Client: The target is a VOC domain-containing protein, and the site is a patch of helices with neighbouring loops and a strand. The binder is an antibody Fv.

Target: MIEALHHIQIAMPKGQEDIARDFYCGILGFVEVPKPDVLQGRGGVWFEAGQVRLHLGVEDPFVPAKKAHPGFQVASLDKVVRELRAHDLEVSGGDDLPDLKRVYIADPFGNRIELLELL

Starting design: VH: EVQLVESGGGLVQPGGSLRLSCAASGFTFSQYFMNWVRQAPGKGLEWVGEILAKVLNYTTHYAESVKGRFTISRDDSKNSLYLQMNSLKTEDTAVYYCARPLRYRRLFTGKPDTGEPWGQGTTVTVSS VL: DIVMTQTPLSLSVTPGQPASISCKSSQSLVLLSGLILFNWVLQKPGQSPQRLIYEASIRASGVPDRFSGSGSGTDFTLKISRVEAEDVGVYYCMQSLDPLTFGQGTKLEIK

Predicted starting complex, target first:
Amino acid sequence: MIEALHHIQIAMPKGQEDIARDFYCGILGFVEVPKPDVLQGRGGVWFEAGQVRLHLGVEDPFVPAKKAHPGFQVASLDKVVRELRAHDLEVSGGDDLPDLKRVYIADPFGNRIELLELL
Amino acid sequence: EVQLVESGGGLVQPGGSLRLSCAASGFTFSQYFMNWVRQAPGKGLEWVGEILAKVLNYTTHYAESVKGRFTISRDDSKNSLYLQMNSLKTEDTAVYYCARPLRYRRLFTGKPDTGEPWGQGTTVTVSS
Amino acid sequence: DIVMTQTPLSLSVTPGQPASISCKSSQSLVLLSGLILFNWVLQKPGQSPQRLIYEASIRASGVPDRFSGSGSGTDFTLKISRVEAEDVGVYYCMQSLDPLTFGQGTKLEIK
Repeated sequence: MIEALHHIQIAMPKGQEDIARDFYCGILGFVEVPKPDVLQGRGGVWFEAGQVRLHLGVEDPFVPAKKAHPGFQVASLDKVVRELRAHDLEVSGGDDLPDLKRVYIADPFGNRIELLELL
Repeated sequence: EVQLVESGGGLVQPGGSLRLSCAASGFTFSQYFMNWVRQAPGKGLEWVGEILAKVLNYTTHYAESVKGRFTISRDDSKNSLYLQMNSLKTEDTAVYYCARPLRYRRLFTGKPDTGEPWGQGTTVTVSS
Repeated sequence: DIVMTQTPLSLSVTPGQPASISCKSSQSLVLLSGLILFNWVLQKPGQSPQRLIYEASIRASGVPDRFSGSGSGTDFTLKISRVEAEDVGVYYCMQSLDPLTFGQGTKLEIK
């Protein structure tokens, strides 16, 4: 049946690829990977970090999802939050879970992102 | 405008206790890790400890010289930071500063942080 | 803790002459974004410390252009091209990566 997560796609506004690069590459440490030639011209951008494959696809009109979000694992949440705060990014929290600690941030488009550390 | 105002300093005997307060304004206090920094007479600046934000459960870290004697707390609803000092020693004599980490630039504006990272300080003298 | 090591600890300078202060950190202060979490702070006699240089090289508001900062990674330098009487005080390097730590200070005096 299902064996693994291959990639996740979240939405982005039309024409905002450079803002996505500044955030996901410049702050979160993703690298951009090329889209297949057949998808050139649709807008959007593809990123990778370790085994994570993240696709940002254009949705027009764009409205960020309020609840749906990716959860990204990090090695040290305290260190990551210090770095995000150095860039003046707001950080919010929810209830902790028994086996992890976590925070929420928003990307430049208002998409929710969860960052978590396994305990 | 960013302001940090320390208070509660005074003269206290060795072994005594004292509670310092810091009133913050002009920034979103609840989003900042907050710090206490001190300067003994004729000495340099020394980090005392920190308290993280609510999202990190207000976790605290302390310099070895004060562990077990000092406790940092905060009240985000009052924009206030506190330092409870117990079992005071003469070497704790210092000016105590409430400090926030500098913000450097926003993601897409590049706007520099224009405020000072600390207040004017409050003096603690531990002497018999 | 990130250890900050300043040299020299004391500096006596003839007015109008240059001065240079070095600071080394025990680990890199550069974030992935290129942001440098390194600062220079000046404490003039009888005053609270004041921000002088942030992001290693950017002068804070009101700081004369005779002050310049440079460096990246672990090695940082503050230069004063022509020392003036008002520059007297103690200069501290400071990192804000994890958590806040300071160099020992460099006392600048006029000969």

How should I read the trials?

Consultant: The structures are computed, and every effect on binding is estimated from their modelled interfaces rather than measured. Each trial makes one swap in the incumbent, the best design so far. Binder residues are labelled heavy or light and numbered sequentially along each chain, without an antibody numbering scheme.

Client: What happens with E to W at position 50 of the heavy chain?

Consultant: Predicted affinity decreases sharply, so the starting design stays. Heavy E50, in CDR-H2, forms a salt bridge with target R82, whereas the variant has no reliably modelled binding arrangement. Losing the negative charge, adding a bulky ring, or both could be responsible.

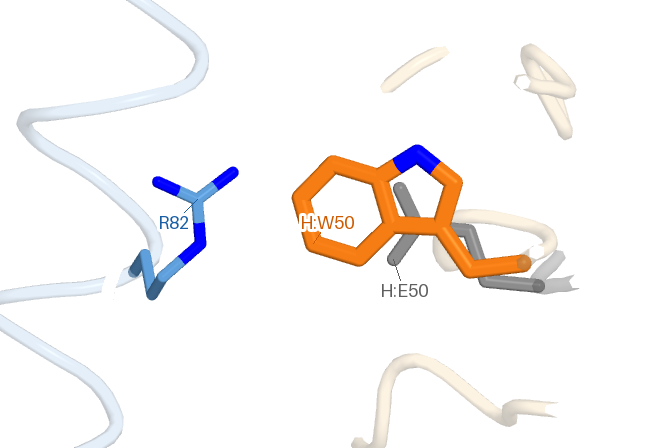
E to W at heavy position 50 beside target R82, with the old side chain gray, the new one orange and the target blue. Here and below, any dashes link polar atoms that lie close in one sampled model; the text counts only contacts that most of the models share.

Client: And N to R at heavy position 57?

Consultant: Predicted affinity increases, making this the incumbent. Heavy N57, in CDR-H2, hydrogen-bonds to target D96. Arginine makes a salt bridge there and hydrogen-bonds to the backbone of target L97 and L100, so its charge and reach probably both help. Elsewhere, heavy L52 gains contact with target D78, and heavy F108 with target I19.

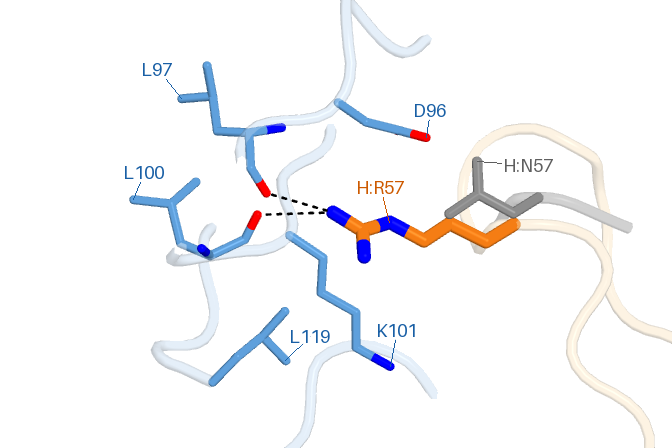
N to R at heavy position 57, with target D96, L97, L100 and K101.

Client: What about F to G at heavy position 33?

Consultant: There is a large decrease in predicted affinity, and the swap is dropped. This CDR-H1 ring rests against target V81 and R82. With glycine, the binder's placement becomes uncertain, plausibly because the packing surface is gone and the backbone is more flexible.

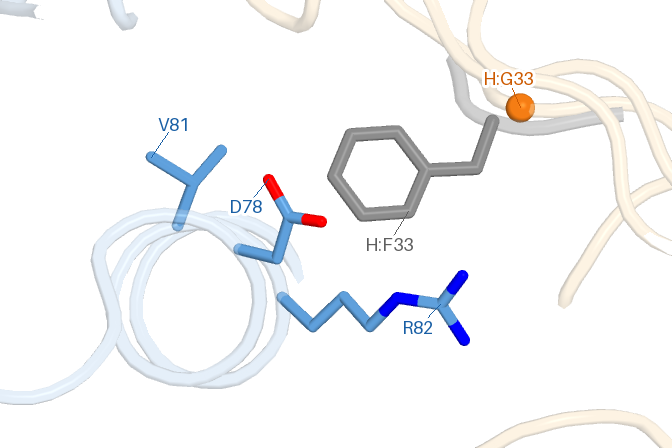
F to G at heavy position 33, with target D78, V81 and R82.

Client: How does Q to N at heavy position 31 fare?

Consultant: Predicted affinity decreases steeply, so glutamine stays. Heavy Q31, in CDR-H1, hydrogen-bonds through its backbone to target R85 and also bonds to the backbone of target V91. Asparagine keeps the amide but is one carbon shorter and may not reach, though there is no dependable model of this complex to confirm that.

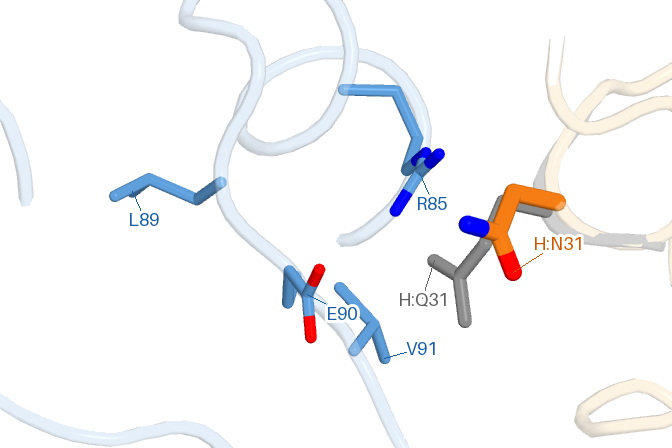
Q to N at heavy position 31, with target R85, E90 and V91.

Client: What does T to R at heavy position 59 do?

Consultant: It leaves predicted affinity about level and is not kept. Threonine, in CDR-H2, only grazes target D78. Arginine forms a salt bridge with it but lies against the similarly charged target K101, while heavy R57 loses its bonds to the target backbone. The gains and costs may cancel.

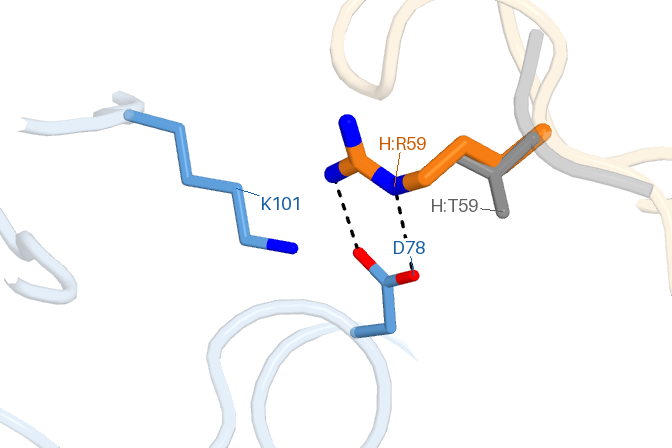
T to R at heavy position 59, with target D78 and K101.

Client: In the light chain, what about L to H at position 31?

Consultant: Predicted affinity decreases greatly, and the incumbent stands. Light L31, in CDR-L1, lies against target E83, while the histidine variant cannot be placed with confidence. Leucine's shape and nonpolar surface may suit this spot better than a polar ring, even beside an acidic residue.

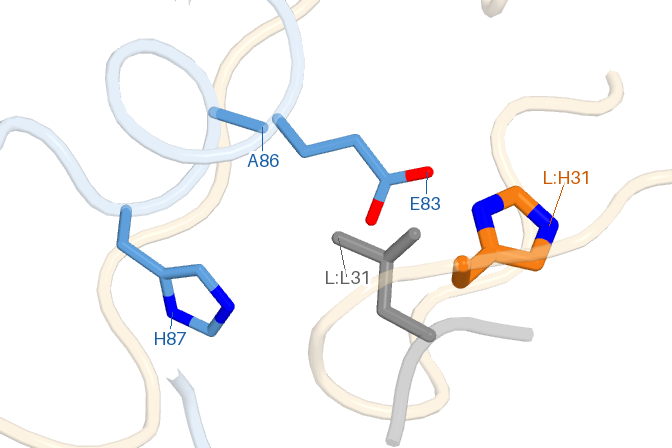
L to H at light position 31, with target E83, A86 and H87.

Client: And L to I at heavy position 56?

Consultant: This swap decreases predicted affinity, so leucine remains. From CDR-H2, it nestles against target L77, D78 and V81. Isoleucine keeps only V81, and heavy R57 loses its bonds to the target backbone. Branching closer to the main chain seems to spoil the fit, despite the equal size.

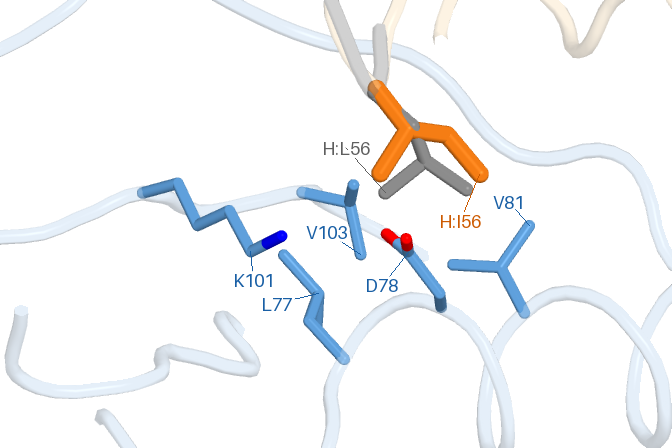
L to I at heavy position 56, with target L77, D78 and V81.

Client: What comes of F to S at heavy position 108?

Consultant: Predicted affinity is essentially unchanged, and phenylalanine stays. This CDR-H3 ring touches target I19 and P108, while serine makes no lasting contact. Those ring contacts apparently contribute little.

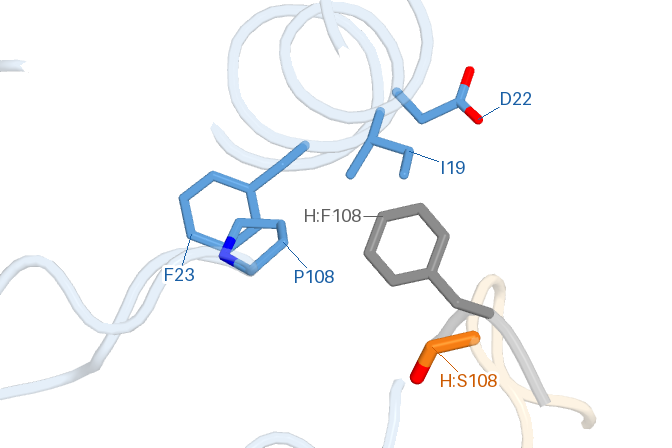
F to S at heavy position 108, with target I19, D22, F23 and P108.

Client: How about R to S at heavy position 106?

Consultant: Predicted affinity increases, and the swap joins heavy R57 in the incumbent. Arginine, in CDR-H3, lies against target D88 and forms a salt bridge with it; serine merely brushes target H87 and D88. Heavy F108 also trades target I19 for L89. These contacts do not readily explain the gain.

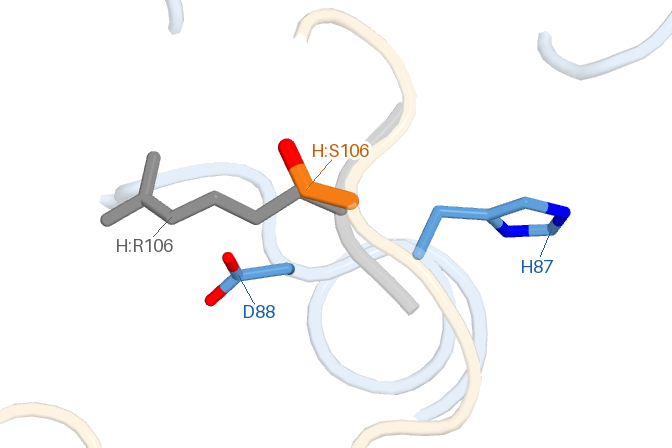
R to S at heavy position 106, with target H87 and D88.

Client: What follows from R to K at heavy position 103?

Consultant: Predicted affinity holds steady, so arginine is retained. Both side chains reach from CDR-H3 to touch target D88 and pair with its charge. Lysine avoids arginine's close approach to the positive target R85, and heavy F108 shifts from target L89 to I19, D22 and I27, with no evident net benefit.

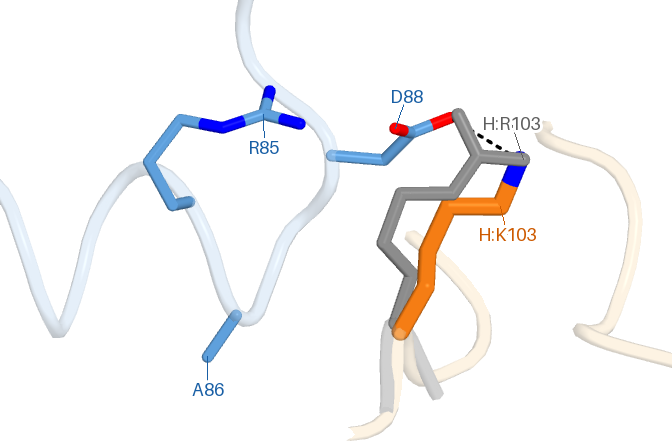
R to K at heavy position 103, with target R85, A86 and D88.

Client: And A to L at heavy position 53?

Consultant: A large increase in predicted affinity makes this the incumbent. Alanine, in CDR-H2, has no consistent target contact, whereas leucine reaches target R85. Arginine's hydrocarbon stem offers a packing surface, so leucine may fill spare room beside it, though that contact need not be the whole explanation.

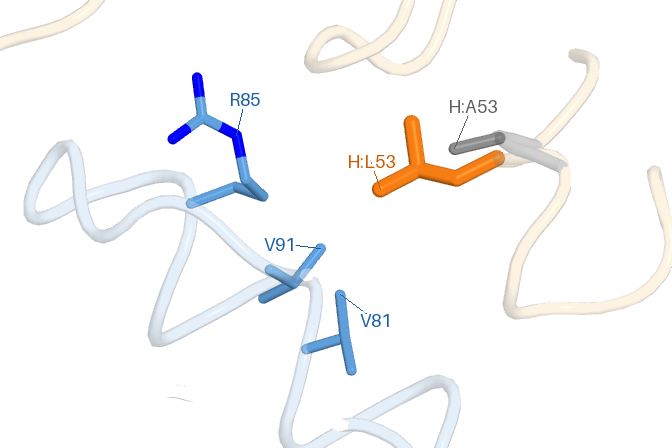
A to L at heavy position 53, with target V81, R85 and V91.

Client: What about L to V at heavy position 107?

Consultant: Predicted affinity hardly moves, and leucine stays. In CDR-H3 it contacts target F23 and I27, while valine contacts target I27 and H87. Either nonpolar side chain appears adequate.

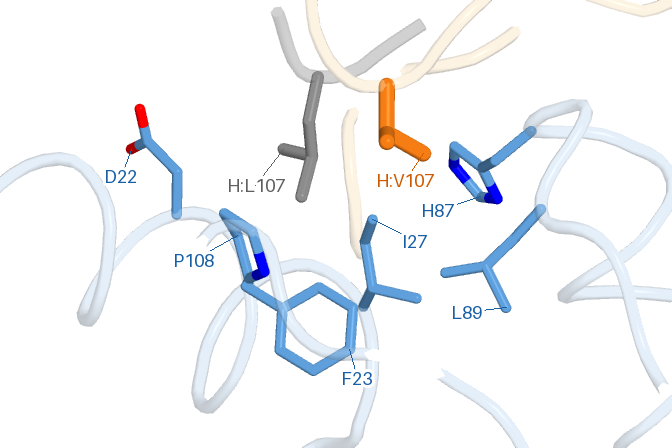
L to V at heavy position 107, with target F23, I27 and H87.

Client: How does L to S at light position 35 turn out?

Consultant: Predicted affinity decreases, so the swap is set aside. Light L35, in CDR-L1, covers target A86 and H87, but serine only skims H87. The small polar side chain probably cannot replace that packing.

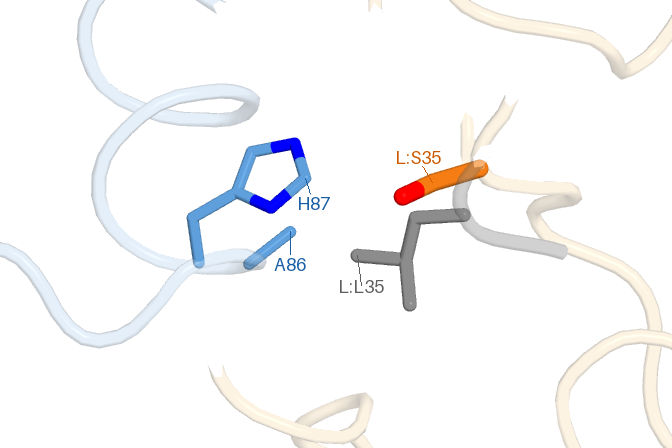
L to S at light position 35, with target A86 and H87.

Client: What happens with Y to W at heavy position 32?

Consultant: There is no appreciable change in predicted affinity, and tyrosine remains. Either CDR-H1 ring makes only glancing contact with target R85 and D88. Heavy L107 loses target I27 and heavy L53 loses target R85, which suggests that the benefit of heavy L53 goes beyond that one contact.

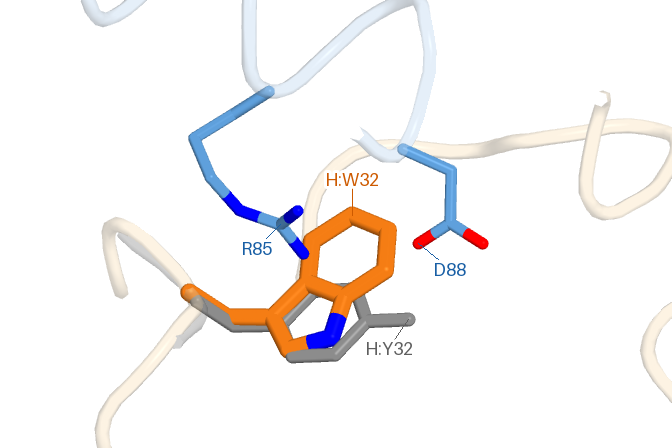
Y to W at heavy position 32, with target R85 and D88.

Client: And R to I at heavy position 103?

Consultant: Predicted affinity stays about the same, leaving the incumbent in place. Isoleucine gives up the salt bridge with target D88 but still touches it and adds target R85, while light L37 loses target A86. Since arginine, lysine and isoleucine fare alike, positive charge seems optional here.

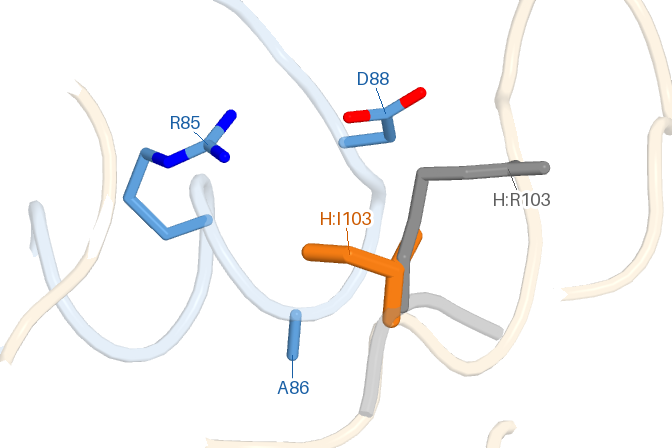
R to I at heavy position 103, with target R85, A86 and D88.

Client: Which design ranks best overall?

Consultant: The one carrying three heavy-chain swaps: N to R at position 57, R to S at position 106 and A to L at position 53. Its predicted affinity is far above the starting design's, and its interface is modelled with confidence.

Final design: VH: EVQLVESGGGLVQPGGSLRLSCAASGFTFSQYFMNWVRQAPGKGLEWVGEILLKVLRYTTHYAESVKGRFTISRDDSKNSLYLQMNSLKTEDTAVYYCARPLRYRSLFTGKPDTGEPWGQGTTVTVSS VL: DIVMTQTPLSLSVTPGQPASISCKSSQSLVLLSGLILFNWVLQKPGQSPQRLIYEASIRASGVPDRFSGSGSGTDFTLKISRVEAEDVGVYYCMQSLDPLTFGQGTKLEIK

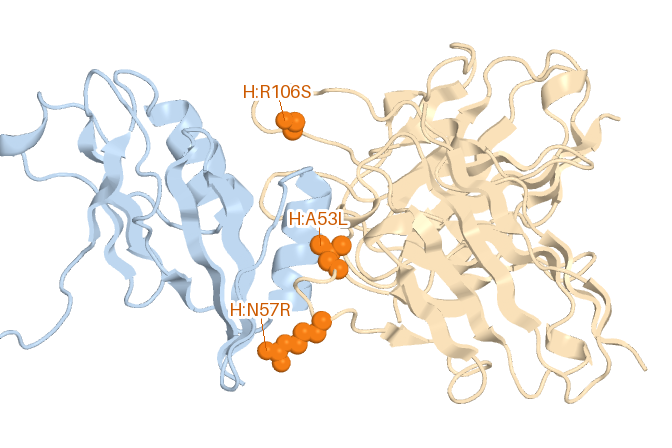
The whole final complex, with the target pale blue, the binder pale orange and the side chains that differ from the start as orange spheres.

Client: So what does this target want from a binder?

Consultant: The predictions favor close packing along the target helix from L77 to H87, supported by well-placed polar groups. That means an aromatic ring at heavy 33 and leucines at heavy 53, heavy 56, light 31 and light 35. They also favor glutamate at heavy 50 opposite target R82, glutamine at heavy 31 for the backbone of target V91, and arginine at heavy 57. In the final model, that arginine bonds to the backbone of target L97 and L100 and touches K101, without the earlier D96 salt bridge.

CDR-H3 looks more forgiving: serine is preferred to arginine at heavy 106, and heavy 103, 107 and 108 tolerate the swaps tried. The predictions argue against stripping away the packing on that helix or making it polar, replacing the acid at heavy 50 with a bulky ring, shortening heavy 31, or moving the branch at heavy 56.